A glutamate on one helix, surrounded by other acids, glutamines and a few nonpolar side chains, marked the site examined here on coiled-coil domain-containing protein 115 from Syrphini hoverflies. The sequence used may be only one domain of that protein, and the binder was a nanobody (VHH). Every structure and binding effect described below was predicted by computation, and none was measured.

Target sequence: MPQKLTCEDYKHLSLAEVHEHLDDLHLELLSLVEQLVQCKVTIEKVTNEGRINCAKARYIQGQTTVGISKLPTEESQEFNALVRVEQIKSESPCADKEFQLKRYPIDKEAGFIDPIRWFGVLVPRPLQITKEKFQSSLELVIEAANIQVQMDSIMVSIKKLKEQKSFLNKLAIK

Starting nanobody: EVQLVESGGGVVQPGGSLRLSCVASRIDFRRSTLAWYRQTPGNQRDWLATISSLGFTYYADSVKGRFTVSRDNAKNTVYLQMNSLRPEDTALYYCRDTISLYWGQGTLVTVSS

The predicted pose of the binder on its target:
């Protein structure tokens, strides 16, 4: 059965129960570390694919057509982000926050433009793949952030249980 | 509240295969990361596999190469395909939304002659 000790008061637990829950939380933490590492490795792979395809696009169209000179500067017209990271309250009673991406539809009048258009009306297929890969990397970054939030919550619970263990051990010595 | 329902467990012989299903409701499934765990009596739950919202998969070393996680966003369902099953794979199998900390009820897999 699931045990959610991350937001509970641990003062009612026996020493044996504290030991068992500490073991459970440490194993869960190690599982999340492995998941976070694999997520970060996947981010690296996806962004590498994006960079390779960006290089292919530059080869096909030339460096001045697909390059830094096409990016907006401080002197360019203002525009709005099509994607924002939002922090929302988690459905879990133990977690304080959850991150998600908010996506906006294209609306040129409101300043929501597709950044791929900075490189022209007709762009090569590798540039479209570049866009897709970096958009996917944003989703993975959010996943990694949410794993980190869960790990932080577990670490707080472990600290509280260790304090209770220390208290109970002192009572047993007396 | 999030609801996760596992199914597909049963009894199989060593070397056999099973496919587990987990149907999720009351979550934004397309944005959810889902994971499979298992638990044997007297032991902690072990993480097995995770599938991200984009379909990237991660596996624990103990099951890599034998188990495959997949998802069907149209059915709000995550699958665990288990091949080359061994007696030590006998356990209660759970799925979990990795963010909400909810667990399902589990589905029992028994691998025995």
């Amino acid at each position: 059965m699931p045990q959610k000790l991350t937001c509970e008061d641990y003062k009612h637990l026996s020493l044996a129960e504290v030991h068992e829950h500490l073991d459970d939380l440490h194993l869960e933490l190690l599982s999340l570390v492995e998941q976070l590492v694999q997520c970060k490795v996947t981010i690296e792979k996806v962004t590498n694919e994006g960079r390779i395809n960006c290089a292919k696009a530059r080869y096909i169209q030339g460096q001045t057509t697909v390059g830094i000179s096409k990016l907006p500067t401080e002197e360019s017209q203002e525009f709005n982000a099509l994607v924002r990271v939002e922090q929302i309250k988690s459905e879990s009673p133990c977690a304080d926050k959850e991150f998600q991406l908010k996506r906006y539809p294209i609306d040129k009048e409101a300043g929501f433009i597709d950044p791929i258009r900075w490189f022209g009306v007709l762009v090569p297929r590798p540039l479209q793949i570049t866009k897709e890969k970096f958009q996917s990397s944003l989703e993975l970054v959010i996943e990694a952030a949410n794993i980190q939030v869960q790990m932080d919550s577990i670490m707080v619970s472990i600290k509280k249980l260790k304090e209770q263990k220390s208290f109970l051990n002192k009572l047993a010595i007396k | 509240e999030v609801q996760l329902v596992e199914s597909g467990g049963g009894v199989v012989q060593p070397g056999g295969s099973l496919r587990l299903s987990c149907v999720a409701s009351r979550i934004d499934f397309r944005r959810s990361t889902l994971a499979w765990y298992r638990q044997t009596p007297g032991n902690q739950r072990d993480w097995l596999a995770t599938i991200s919202s984009l379909g990237f998969t991660y596996y624990a070393d103990s099951v890599k190469g034998r188990f495959t996680v997949s998802r069907d966003n149209a059915k709000n369902t995550v699958y665990l395909q288990m091949n080359s099953l061994r007696p030590e794979d006998t356990a209660l199998y759970y799925c979990r939304d990795t963010i909400s900390l909810y667990w399902g009820q589990g589905t029992l897999v028994t691998v025995s002659s």

Residues were numbered sequentially along each chain, without an antibody numbering scheme. Each round made one or more substitutions in the current lead, the best design up to that point, and was judged against it. The first lead was the starting nanobody, which could not be placed reliably on the target.

## Round 1: positions 31, 96 and 102

The binder received tyrosine in place of Arg31 in CDR1, and isoleucine in place of Arg96 and proline in place of Tyr102 in CDR3. None of the original residues had a known partner. The combination was predicted to impair binding and was dropped. Its placement was also uncertain, so the loss could not be traced to the two missing positive charges or to the proline.

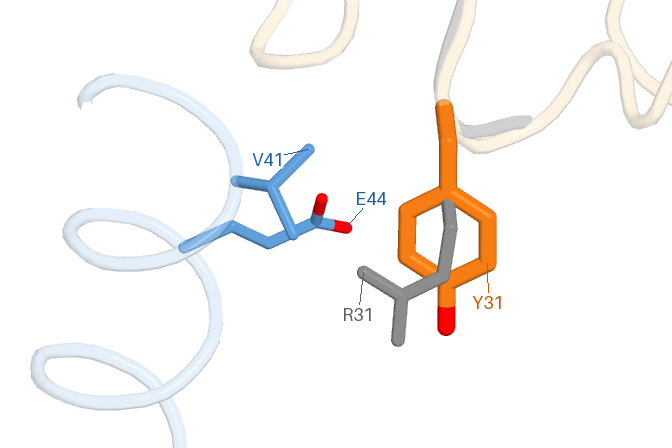
Tyrosine in place of Arg31 near target Val41 and Glu44, with the old binder laid onto the new pose and, as in all close-ups, the old side chain gray, the new one orange and target residues blue. The close-ups each come from a single predicted structure, whose polar contacts are dashed; the description keeps to bonds found in a majority of the models.

## Round 2: position 100

Tyrosine was tried in place of binder Ser100, a CDR3 residue with no assignable contacts. The substitution was predicted to be roughly neutral, and serine stayed. The added aromatic ring did not settle the nanobody into a dependable position.

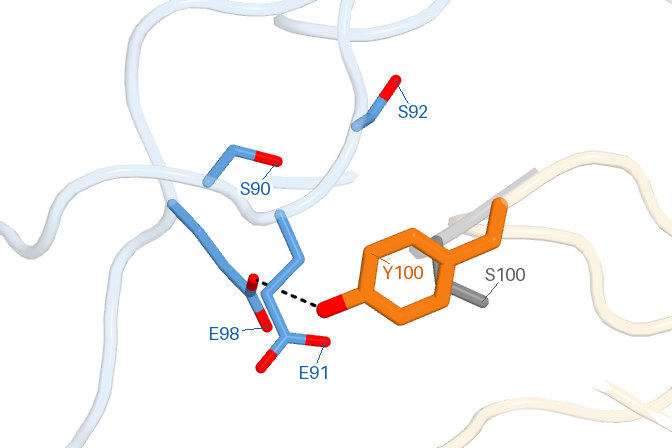
Tyrosine in place of Ser100, shown with target Ser90, Glu91, Ser92 and Glu98.

## Round 3: positions 31 and 98

This round combined isoleucine in place of binder Arg31 (CDR1) with tyrosine in place of Thr98 (CDR3), both still without defined partners. The variant was inferior by the computed score and was discarded. No trustworthy interface emerged to explain why. Both variants lacking Arg31 had fared worse, but each carried other substitutions.

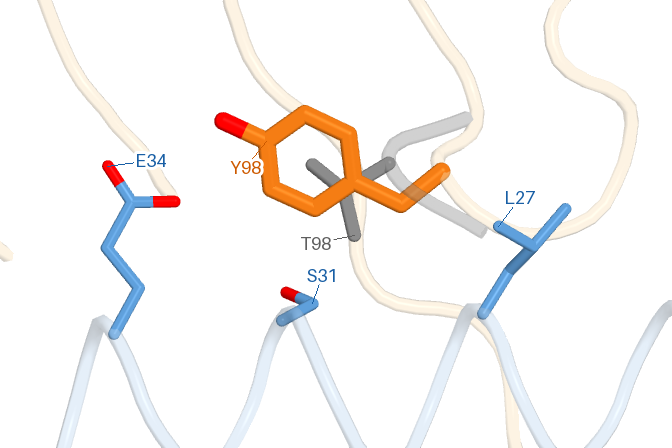
Tyrosine in place of Thr98 near target Leu27, Ser31 and Glu34, with the old binder laid onto the new pose.

## Round 4: position 96

Threonine in place of binder Arg96 was tested alone, with the arginine's contacts in the lead still unknown. Predicted binding diminished, so arginine was retained. The variant had no reliable pose either, although a long, positively charged side chain would plausibly suit this acid-rich target better than a short, neutral one.

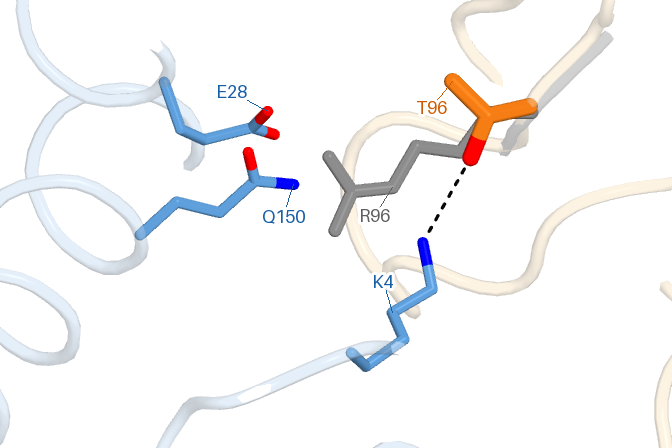
Threonine in place of Arg96, shown with target Lys4, Glu28 and Gln150.

## Round 5: an aromatic ring at position 52

In CDR2, the binder was given phenylalanine in place of Ser52, whose surroundings on the target were undetermined. This substitution was predicted to be deleterious and was not kept. The docking stayed ambiguous, leaving crowding by the much larger side chain as only a conjecture.

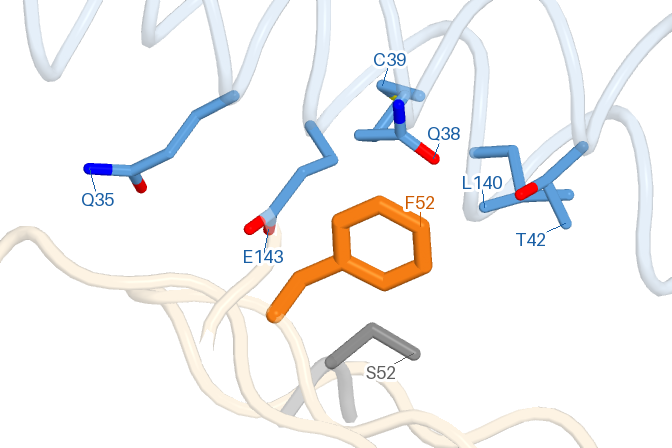
Phenylalanine in place of Ser52 among target Gln35, Gln38, Cys39, Thr42, Leu140 and Glu143.

## Round 6: an acid at position 52

The same unplaced binder residue was varied with glutamate in place of Ser52. The change was predicted to impair binding, and the starting design remained the current lead. Again no contacts could be trusted. Since an aromatic and an acidic replacement had both fared worse, their shared extra size was a simpler explanation than charge alone.

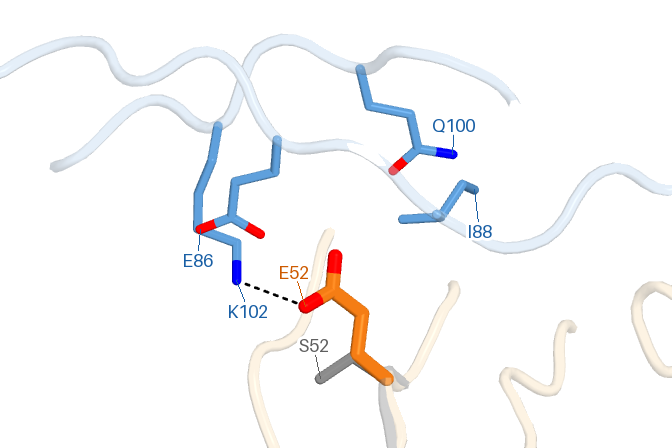
Glutamate in place of Ser52 near target Glu86, Ile88, Gln100 and Lys102, with the old binder laid onto the new pose.

## Round 7: position 54

Serine was introduced in place of binder Leu54, another CDR2 residue with no established contacts. It was predicted to improve binding, and the variant became the current lead.

The nanobody now adopted a credible pose, in which Ser54 hydrogen-bonded to target Glu139 through both its side chain and its backbone. A hydroxyl and a backbone amide can each donate to a carboxylate, so this pairing may have helped locate the loop. Because the earlier pose was unknown, it did not show that leucine clashed there.

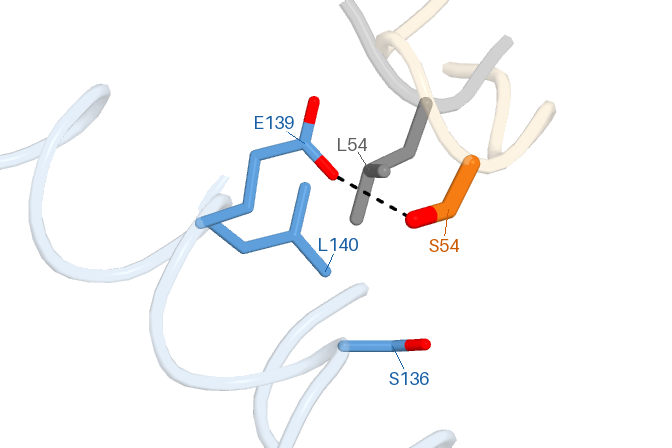
Serine in place of Leu54 beside target Ser136, Glu139 and Leu140.

## Round 8: positions 52 and 58

CDR2 received leucine in place of Ser52 and aspartate in place of Tyr58. Binder Ser52 had only grazed target Glu139 and Leu140, whereas Tyr58 had rested against Gln38 and Cys39 and hydrogen-bonded to Glu143. The pair was predicted to diminish binding sharply and was rejected.

The defined pose disappeared. Aspartate removed a broad packing surface and probably brought a negative charge near target Glu143, while leucine was another bulky replacement for Ser52. Either or both could have been responsible.

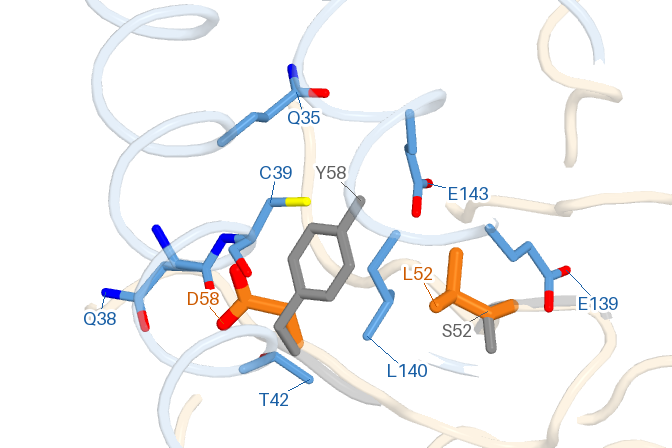
Aspartate in place of Tyr58 and leucine in place of Ser52, with the variant laid onto the earlier design's pose near target Gln38, Cys39, Glu139, Leu140 and Glu143.

## Round 9: position 98

Glutamine was placed in CDR3 instead of Thr98, which had made only marginal contact with target Glu143 and Gln150. This design was superior by the computed score and took over as the current lead. Binder Gln98 formed a hydrogen bond to target Gln35. Its longer, flexible side chain, ending in an amide that can both donate and accept, probably reached a partner that threonine could not.

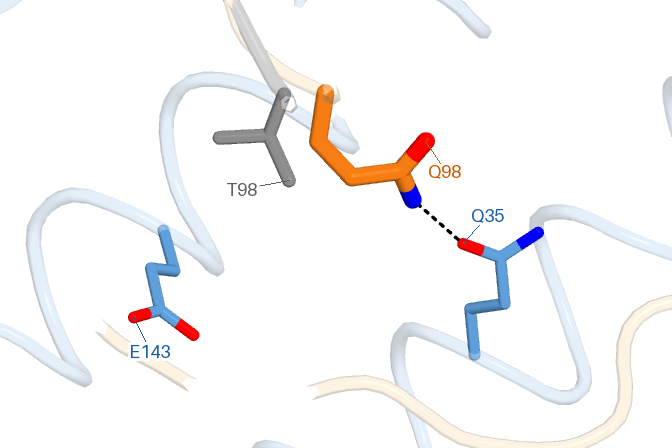
Glutamine in place of Thr98, shown with target Gln35 and Glu143.

## Round 10: positions 53, 58 and 101

The binder took tyrosine in place of Ser53 and threonine in place of Tyr58 in CDR2, with histidine in place of Leu101 in CDR3. Ser53 had lightly touched target Glu139 and Glu143, and Leu101 had brushed Gln150. Tyr58 had packed against target Gln38, Cys39 and Leu140 while hydrogen-bonding to Glu143. Together, the substitutions were predicted to be strongly deleterious, and none was carried forward.

The nanobody could no longer be positioned with confidence. Both variants that lost binder Tyr58 had now suffered large setbacks, suggesting that its ring supported the interface, although neither isolated that change.

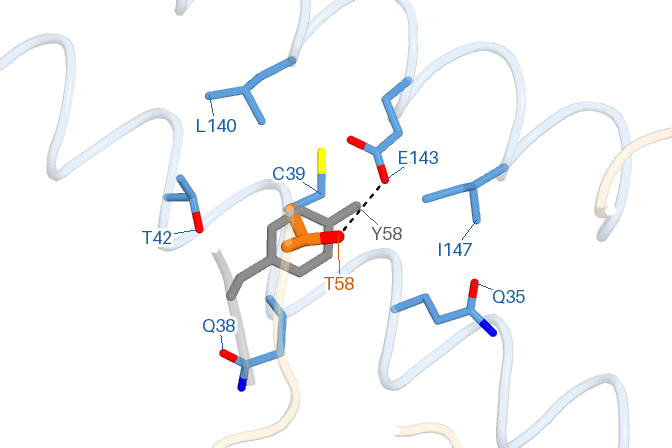
Threonine in place of Tyr58 among target Gln35, Gln38, Cys39, Thr42, Leu140, Glu143 and Ile147.

## Round 11: position 59

Valine was tested in place of binder Tyr59, a CDR2 residue in slight contact with target Gln38. Binding was predicted to be impaired, and tyrosine was kept. Val59 made the same slight contact, so the interface did not account for the result. The tyrosine may instead have supported the nanobody's own structure.

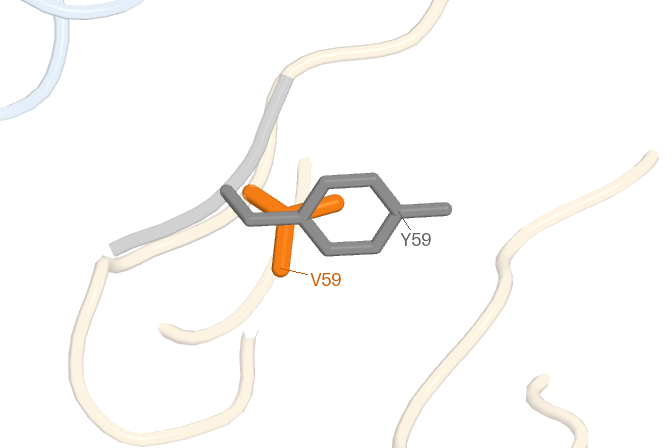
Valine in place of Tyr59, with no target residue close enough to be drawn.

## Round 12: position 96

This round put lysine in place of binder Arg96, which lay at the edge of contact with target Glu28 and Gln150. The variant proved inferior by the computed score, leaving the current lead unchanged.

Lys96 nevertheless formed a salt bridge with target Glu28, so the contacts did not explain the loss. With threonine also having fared worse, the position appeared to favor arginine itself, perhaps for the reach and multiple hydrogen-bond donors of its guanidinium group.

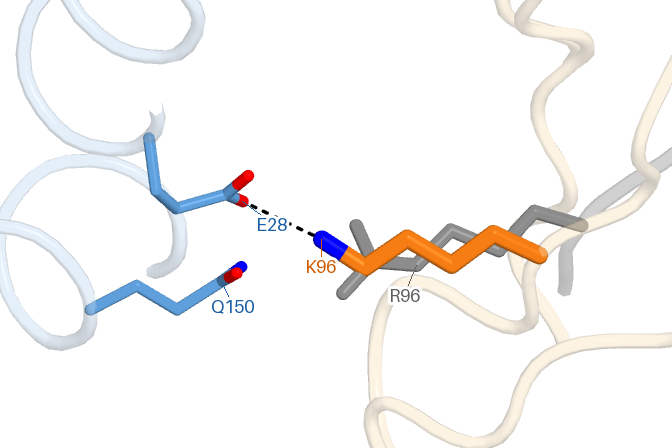
Lysine in place of Arg96 beside target Glu28 and Gln150.

## Round 13: positions 33 and 101

The binder received proline in place of Thr33 in CDR1 and phenylalanine in place of Leu101 in CDR3. Thr33 had packed against target Glu143 and hydrogen-bonded to it, while Leu101 had scarcely reached Gln150. The pair was predicted to boost binding, and both substitutions entered the current lead.

Binder Pro33 kept the packing on target Glu143 without the hydrogen bond, and Phe101 lay against Ser92 and Gln150. The larger ring may have filled space that leucine left open, and proline may have stiffened CDR1. Their contributions could not be separated.

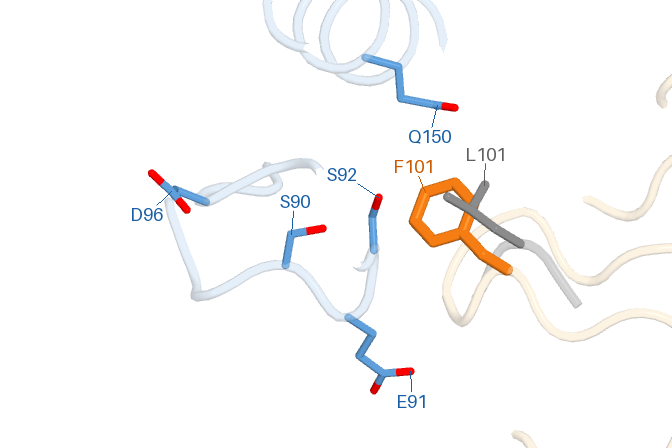
Phenylalanine in place of Leu101, shown with target Ser90, Glu91, Ser92, Asp96 and Gln150.

## Round 14: position 99

Lysine was introduced in place of binder Ile99, a CDR3 residue that had packed against Glu98 on a target strand. The predicted effect on binding was about neutral, and isoleucine remained. Lys99 gained a salt bridge to target Glu98 and a hydrogen bond to target Gln100. The cost of removing water from these polar groups and restraining a flexible side chain may have offset the new bonds.

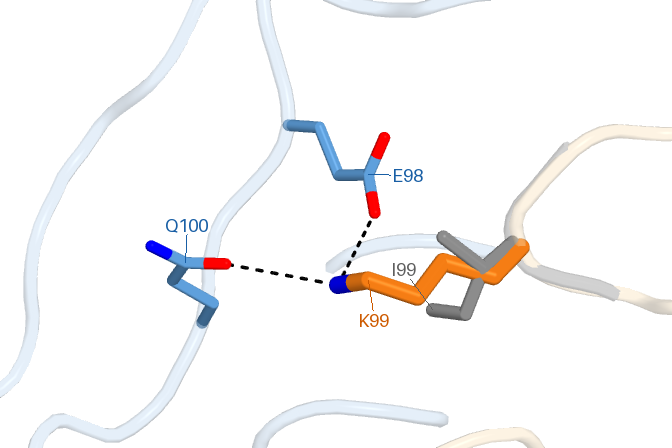
Lysine in place of Ile99 beside target Glu98 and Gln100.

## Round 15: positions 54, 56 and 100

CDR2 received leucine in place of Ser54, restoring the starting residue, and tyrosine in place of Phe56, while CDR3 received asparagine in place of Ser100. Binder Ser54 had packed against and hydrogen-bonded to target Glu139, Phe56 had rested on Ser136 and Leu140, and Ser100 had lacked any persistent contact. The combination was predicted to be beneficial and became the current lead.

Binder Leu54 packed against target Ser136 and Glu139, and Tyr56 against Thr42, Val46 and Leu140, a largely nonpolar patch suited to an aromatic ring. Asn100 only skimmed the target loop from Ser90 to Pro93.

Contacts also shifted elsewhere. Binder Tyr37 and Thr50 gained hydrogen bonds to target Glu28 and Gln35, respectively, and Trp47 exchanged packing on Gln38 for packing on Ser31. Hydrogen bonds from binder Tyr58 to target Glu143 and from binder Asp61 to target Gln38 were lost. The gain may therefore have reflected a reseating of the nanobody, and no single substitution could be credited. Serine's earlier advantage at position 54 may have depended on the surrounding sequence.

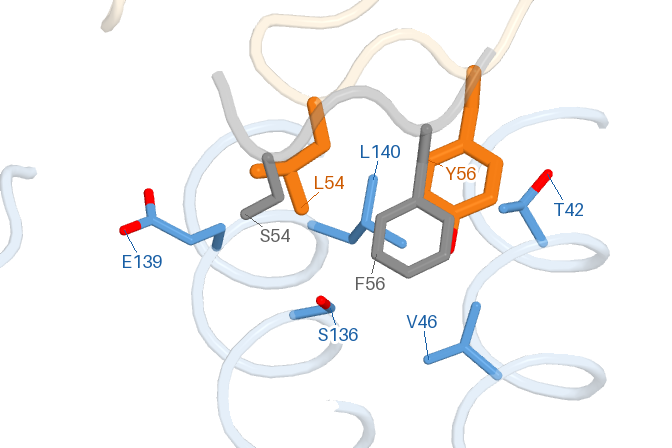
Tyrosine in place of Phe56 and leucine in place of Ser54 against target Thr42, Val46, Ser136, Glu139 and Leu140.

## The final design

The design from round 15 was the best overall, with a confidently modelled interface and far better predicted binding than the start. It differed from the starting nanobody by Pro33, Tyr56, Gln98, Asn100 and Phe101.

Final nanobody: EVQLVESGGGVVQPGGSLRLSCVASRIDFRRSPLAWYRQTPGNQRDWLATISSLGYTYYADSVKGRFTVSRDNAKNTVYLQMNSLRPEDTALYYCRDQINFYWGQGTLVTVSS

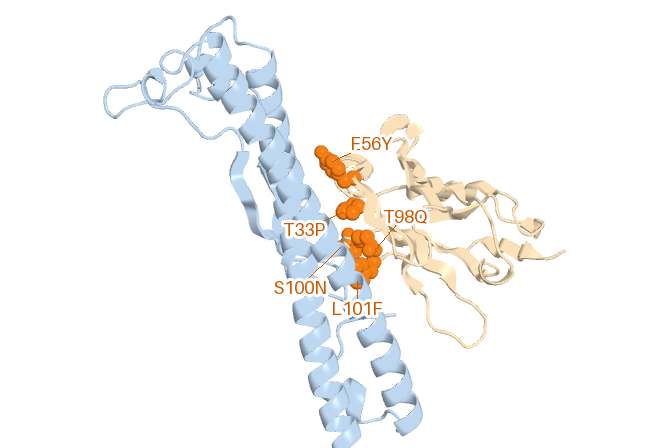
The whole final complex, with the target pale blue, the binder pale orange and the side chains that differ from the start shown as orange spheres.

## What the predictions favored

The predictions favored a binder that paired hydrogen-bond donors with the target's acids and amides and laid rings across the helical surface between them. Target Glu143 was met by the packing of binder Pro33 and by side-chain and backbone hydrogen bonds from the small, polar Ser53. Target Glu28 formed a salt bridge with binder Arg96 and a hydrogen bond with Tyr37, while target Gln35 bonded to binder Thr50 and Gln98. Target Gln150 engaged the backbone of binder Gln98 and Ile99 and the ring of Phe101.

Aromatic residues supplied much of the packing, with binder Tyr56 on target Thr42, Val46 and Leu140, and Tyr58 on Gln38 and Cys39. The framework took part as well: Trp47 covered target Ser31, Glu34 and Gln35, and Gln44 bonded to Asp24 and packed on Leu27. Binder position 54 accommodated serine or leucine in different backgrounds, and position 99 took isoleucine or lysine about equally well.

The predictions argued against enlarging binder Ser52, replacing Arg96 even with lysine, or trading Tyr59 for valine. Less directly, they disfavored small polar or acidic residues in place of Tyr58. An added salt bridge alone was not enough to improve predicted binding, even against so acidic a surface.